# Designing a nanobody against a Klebsiella fimbrial chaperone

The target was a fimbrial biogenesis chaperone from Klebsiella pneumoniae, or possibly one domain of it.

Target sequence: MTCLFAPSLAQDRESLFWLNIKTIPSVKKNEVQANTLQLAIKKRLKFIYRPSAVKGLPEENADKLVWKKIGNQIQVTNPTPFYMNFSVITVGGKTFKPTLPEQTYVAPATERLFTIPAGAVGNTISWKIINDYGTSGKEFHSKY

Starting nanobody: EVQLVESGGGLVQAGGSLRLSCVASGIGANLNEAAWYRQPPGNERDWVATIWGDATLYADSVKGRFTVSRDNAKNTLYLQMNSLEPEDTATYYCWDLTRDIWGQGTLVTVSS

Folding the sequences together gives this model.
């Protein structure tokens, strides 16, 4: 096992990496013509490194996210050393629908803004976190 | 029951320094997972720094100027604030992240 990035990675928080995999089908030159569609397949795999010094699990600490309203948006603050990967966020009874991959998580020690969904009512918010095994657990609730 | 009491706030000139303390008391008190938050006048609370076991985390606005630390023998969390700016004016709160307990706050005013 090669740990080339471990010494340069933060040891006080999780780090996120994207692994890009590109698959190009092998086709002989004289076979390509009008009868063949050739595709290059790109996949992005999310990889999270958790240093041994970071104790606990993200799903055990998802209640520590802090939400507040800023104008027409909701800010989440993550004061923990974990990436918090959302399976669902519900604002005022309306499910938030991410349009970008980075809207599906909040990094350690940072904030993220979400636009309040149209038709959201009141000041309630709930969320679920994807655990290390890719399943979601209990629902957390707060007000903003 | 665990209680948190902040102290060390006051009036300081821009460029100055202050050290805040948060003392945890009560049965089972510790500050293994704790944070500093601040509430500027007329605004909601903002995260400042977290201590998580041996790890320390800082908001970008304070990184390099503030240092969070803990003295386990005294059950005390510290926030050393250097190179203070008027924008640092706020009531500073200590948060026990494990027990979800907040202190009463200590006011810091930075004059220009």

Residues are numbered sequentially along each chain, without an antibody scheme. Every structure and binding verdict here came from computation rather than experiment.

The site combined target loops (Asp12, Arg13, Lys55, Pro79 to Phe82), helical Asn61 and Lys64, and strand residues Val66, Lys68, Thr77 and Ala109. The nanobody met it with CDR2, CDR3 and framework residues. Each mutant was built on and compared with the best design so far, the incumbent.

## T50E, L57N and L97R

In the binder's CDR2, Thr50 hydrogen-bonded to the backbone of target Pro79, while Leu57 lay against target Asp12, Arg13, Thr80, Pro81 and Ala109. CDR3's Leu97 touched target Lys64. The predicted binding outlook was strongly negative, with no reliable placement on the target. Losing leucine packing or bringing arginine near a lysine could each have contributed.

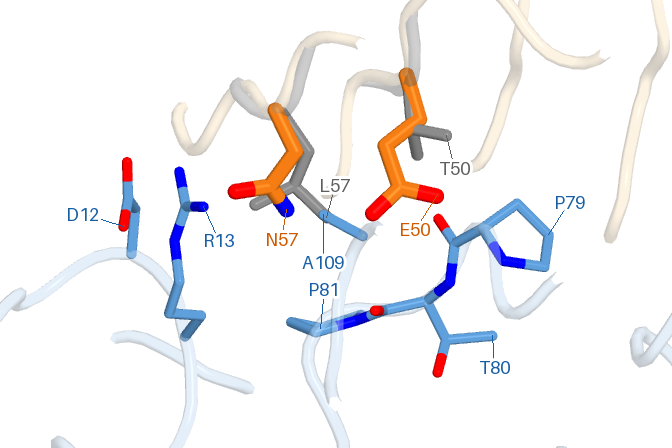
L57N and T50E overlaid on the earlier pose near target Asp12, Arg13 and Pro79 to Pro81, with old side chains gray, new ones orange and target residues blue. Dashes in these pictures mark polar contacts in a single prediction; only those that persist from model to model count as bonds in the text.

## Y58F

CDR2's Tyr58 only grazed target Ala109. Applied to the incumbent, Y58F was predicted to be roughly binding-neutral, and it was not kept. Phe58 made no consistent contact, suggesting that the lost hydroxyl mattered little.

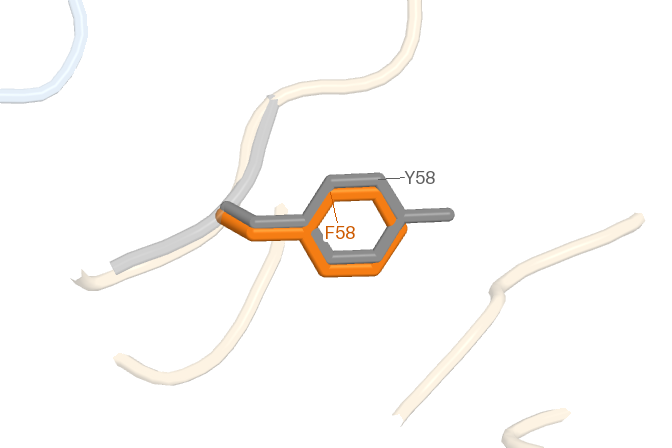
Y58F, with no target residue near enough to draw.

## Y58F, L97H and T98S

Binder Tyr58 skimmed target Ala109, Leu97 rested on target Lys64, and Thr98 brushed that same lysine. Once these substitutions were made, the modelled interaction was severely undermined, leaving no trustworthy pose. Since Y58F alone had been neutral, suspicion fell on the CDR3 pair.

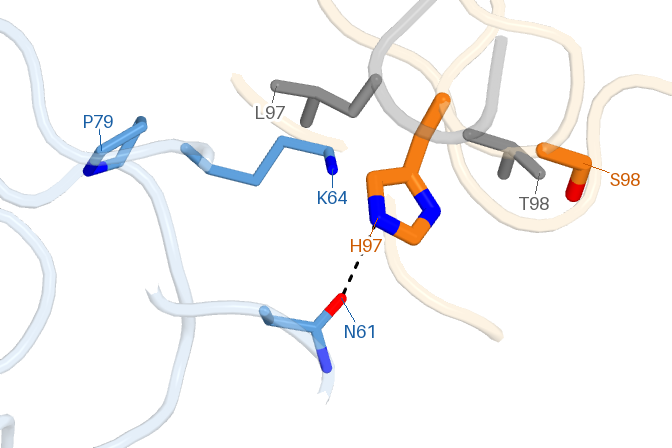
L97H and T98S near target Asn61, Lys64 and Pro79.

## Y58F and T98W

Binder Tyr58 and Thr98 made only glancing contacts, with target Ala109 and Lys64 respectively. With both replaced, the target was expected to be held far more weakly, and no convincing complex emerged. T98W was the likelier cause, perhaps because its bulk disturbed CDR3.

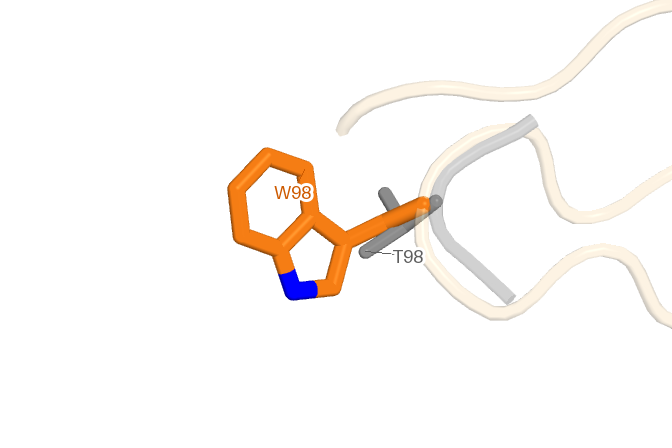
T98W, with no target residue within drawing range.

## A55T

CDR2's Ala55 sat against target Asp12. The binder with A55T was predicted to outbind the incumbent and replaced it. Thr55 kept the same partner. Its slightly larger, polar side chain may have suited the acidic loop better, although no new hydrogen bond appeared.

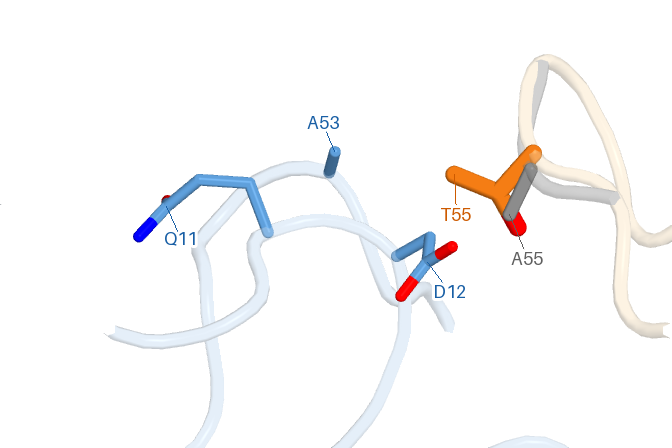
A55T beside target Gln11, Asp12 and Ala53.

## G53S, W95V and L97Y

CDR2's Gly53 had no consistent partner. In CDR3, Trp95 covered target Lys64 and Val66, and Leu97 touched Lys64. The computed binding outlook was positive, and this mutant became the incumbent.

Ser53 brushed target Lys55, Val95 made no lasting contact, and Tyr97 lay against target Lys64 and Pro79. Binder Thr50 stopped packing against Pro79 but kept its hydrogen bond. An aromatic ring can sit well on proline and on lysine's hydrocarbon stem, and the smaller Val95 may have made room for it, but no substitution could be credited individually.

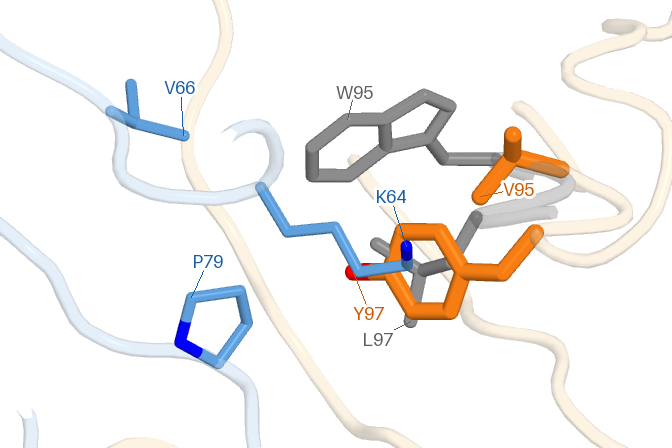
L97Y and W95V near target Lys64, Val66 and Pro79.

## S53L, L57S and Y97W

Binder Ser53 grazed target Lys55, Leu57 contacted target Arg13, Thr80, Pro81 and Ala109, and Tyr97 spanned target Lys64 and Pro79. Applied to the incumbent, this set was predicted to disfavor binding heavily, with no dependable pose. Serine probably left Leu57's space unfilled, while either larger residue might have caused crowding.

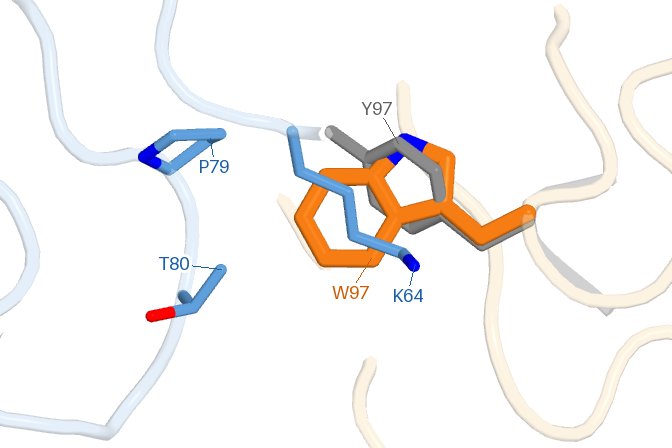
Y97W overlaid on the earlier pose, with target Lys64, Pro79 and Thr80.

## G28N, W52Y and Y97I

CDR1's Gly28 stayed clear of the target. CDR2's Trp52 hydrogen-bonded to the backbone of target Lys55 and nestled among Asn61, Lys64, Thr80, Pro81 and Phe82, while binder Tyr97 touched Lys64 and Pro79. Once all three were changed, the predicted interaction was badly weakened and the binder could not be placed reliably. Shrinking both aromatics plausibly removed too much contact surface.

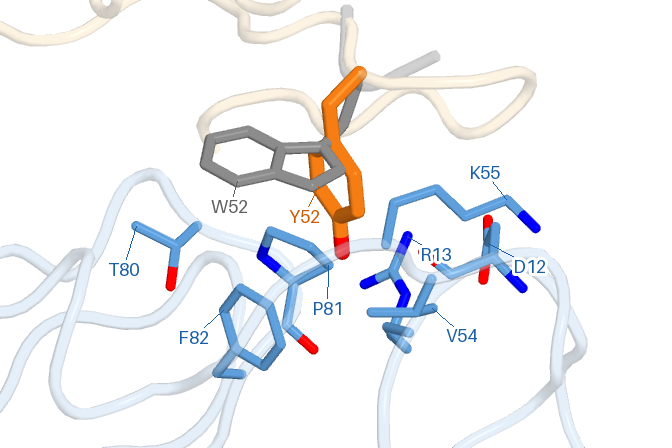
W52Y overlaid on the earlier pose, with target residues including Lys55, Thr80, Pro81 and Phe82.

## W52Y and Y97V

Binder Trp52 occupied its niche between target Lys55 and Phe82, and Tyr97 shared target Lys64 with it. With this pair substituted, the target was expected to be held more weakly. The binder adopted a different pose, in which Tyr52 touched target Trp18 and hydrogen-bonded to Glu102, which Val97 also contacted. The smaller residues apparently no longer secured the original arrangement.

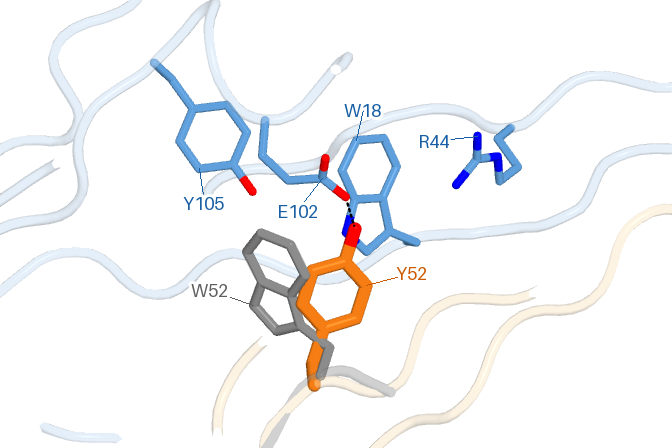
W52Y with the old binder laid onto the new pose, near target Trp18, Arg44, Glu102 and Tyr105.

## T50W and W52M

Binder Thr50 and Trp52 hydrogen-bonded to the target backbone at Pro79 and Lys55 respectively. The binder with T50W and W52M was predicted to underperform the incumbent by a wide margin, without a credible pose. Methionine lacks a side-chain hydrogen-bond donor, and tryptophan was probably too large for threonine's place.

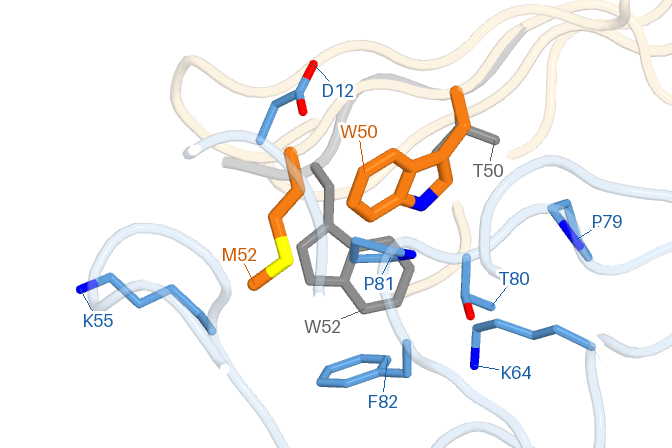
W52M and T50W overlaid on the earlier pose, with target residues including Lys55, Lys64 and Pro79 to Phe82.

## L57Q and Y97R

Binder Leu57 bridged target Arg13, Thr80, Pro81 and Ala109, and Tyr97 leaned on target Lys64 and Pro79. The predicted outlook was very poor, and no placement was reliable. Like the first mutant, this one combined a polar residue at 57 with a positive charge near Lys64, so the two possible causes stayed entangled.

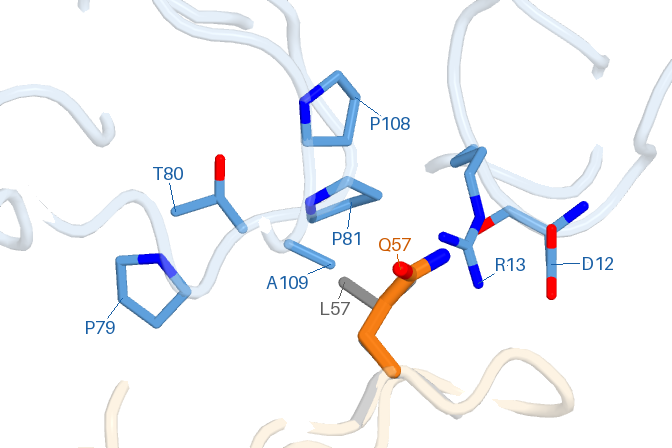
L57Q overlaid on the earlier pose, with target residues including Arg13, Thr80, Pro81 and Ala109.

## T50V, S53D and Y97I

Binder Thr50 bonded to target Pro79's backbone, Ser53 skimmed target Lys55, and Tyr97 contacted target Lys64 and Pro79. Applied to the incumbent, these substitutions strongly disfavored binding in the model, which found no convincing pose. Valine resembles threonine but lacks its hydroxyl, so a lost hydrogen bond was one candidate, alongside the missing ring at 97. Any attraction between Asp53 and Lys55 evidently did not compensate.

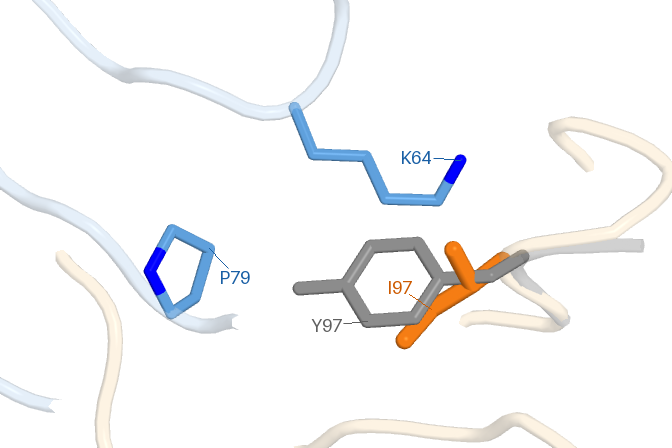
Y97I overlaid on the earlier pose beside target Lys64 and Pro79.

## W52Y

Binder Trp52 bonded to target Lys55's backbone and touched Asn61, Lys64, Thr80, Pro81 and Phe82. Once W52Y was made on its own, the predicted interaction was weakened.

Tyr52 kept the backbone bond, added a hydrogen bond to Asn61, and lay against Lys55, Asn61, Pro81 and Phe82, but no longer reached Lys64 or Thr80. Binder Glu33 also gained a salt bridge to target Lys64. That the extra polar contacts fell short suggested that tryptophan's broad ring mattered more here.

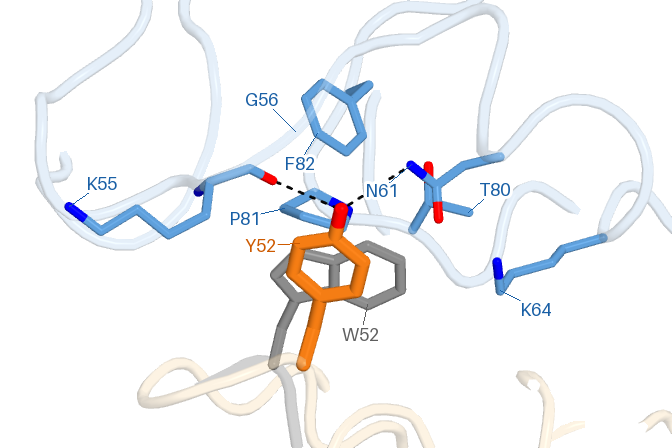
W52Y among target residues including Lys55, Asn61, Lys64, Pro81 and Phe82.

## T55L and Y97S

Binder Thr55 touched target Asp12, and Tyr97 covered target Lys64 and Pro79. With these substitutions, the target was expected to be held much more weakly. The pose changed, putting Leu55 against target Pro81 and letting Ser97 hydrogen-bond to target Arg13. Leucine may have suited the acidic loop poorly, and serine could hardly replace a ring's packing.

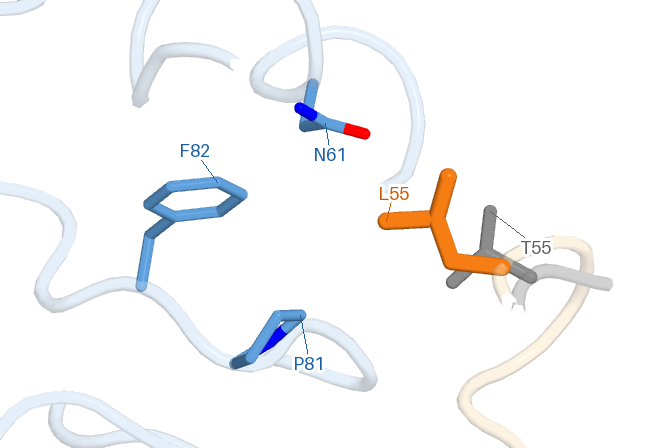
T55L with the old binder laid onto the new pose, near target Asn61, Pro81 and Phe82.

## L57I and Y58D

Binder Leu57 fitted against target Arg13, Thr80, Pro81 and Ala109, with Tyr58 grazing Ala109. The binder with L57I and Y58D was predicted to underperform the incumbent. In an altered pose, Ile57 touched target Asp12 and Asp58 brushed target Ala53. Either isoleucine's different branching or the swap of a ring for a charge could have been responsible.

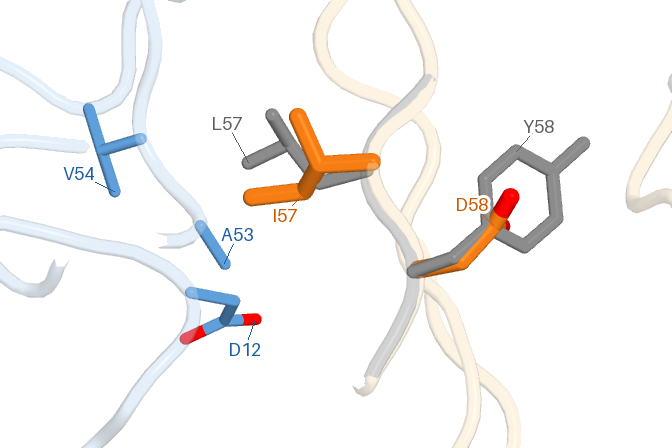
L57I and Y58D with the old binder laid onto the new pose, near target Asp12, Ala53 and Val54.

## R99K and D100N

Neither Arg99 nor Asp100, both in CDR3, made consistent contact with the target. The predicted binding outlook was favorable, and the mutant became the incumbent. Lys99 and Asn100 stayed off the target too, so direct contacts did not explain the gain.

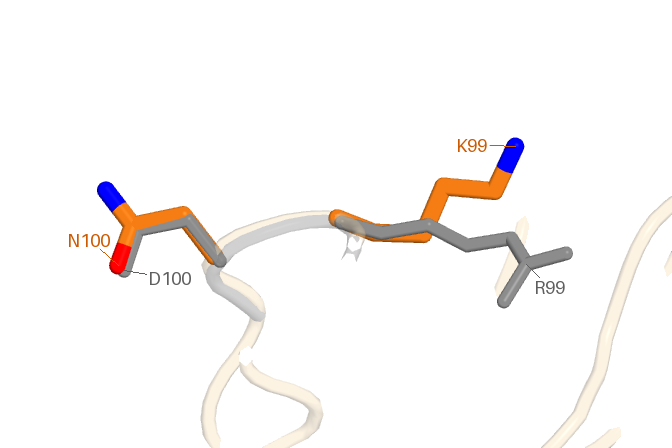
R99K and D100N, with no target residue close enough to show.

## What the predictions favor

The best design carried G53S, A55T, W95V, L97Y, R99K and D100N. It was predicted to bind far better than the starting nanobody, with a confidently modelled interface.

Final sequence: EVQLVESGGGLVQAGGSLRLSCVASGIGANLNEAAWYRQPPGNERDWVATIWSDTTLYADSVKGRFTVSRDNAKNTLYLQMNSLEPEDTATYYCVDYTKNIWGQGTLVTVSS

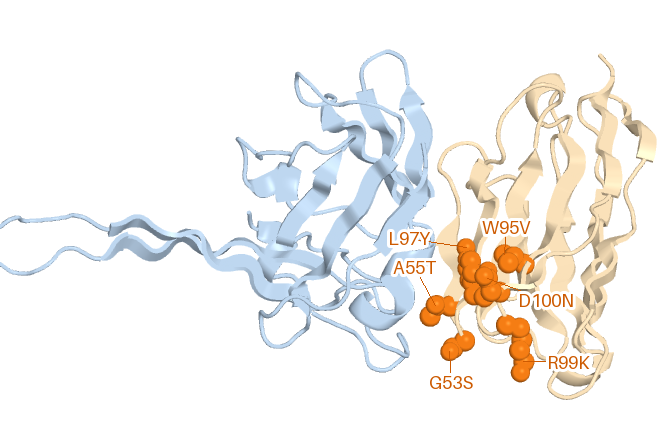
The final complex, with the target pale blue, the binder pale orange and side chains that differ from the start as orange spheres.

The binder's framework supplied contacts that no mutant probed: Tyr37 on target Val66, Trp47 on Thr77, Pro79 and Ala109, and Glu44 to Asp46 around Lys68, including a salt bridge from Asp46. Binder Lys63 remained near target Arg13, an untested pairing of like charges.

In CDR2, the predictions favored tryptophan at 52, bonding to target Lys55's backbone and filling the space beside Pro81 and Phe82, and threonine over alanine at 55, next to target Asp12. Single substitutions supported both preferences. Evidence from combined substitutions also favored a small hydrogen-bond donor at 50 for target Pro79's backbone, leucine at 57 against Thr80, Pro81 and Ala109, and tyrosine at 97 against Lys64.

The predictions argued against shrinking Trp52 and, less directly, against polar residues at 57, arginine or small residues at 97, and bulk at 50 or 98. Overall, they favored well-fitted aromatic and aliphatic side chains held in place by hydrogen bonds to the target's backbone.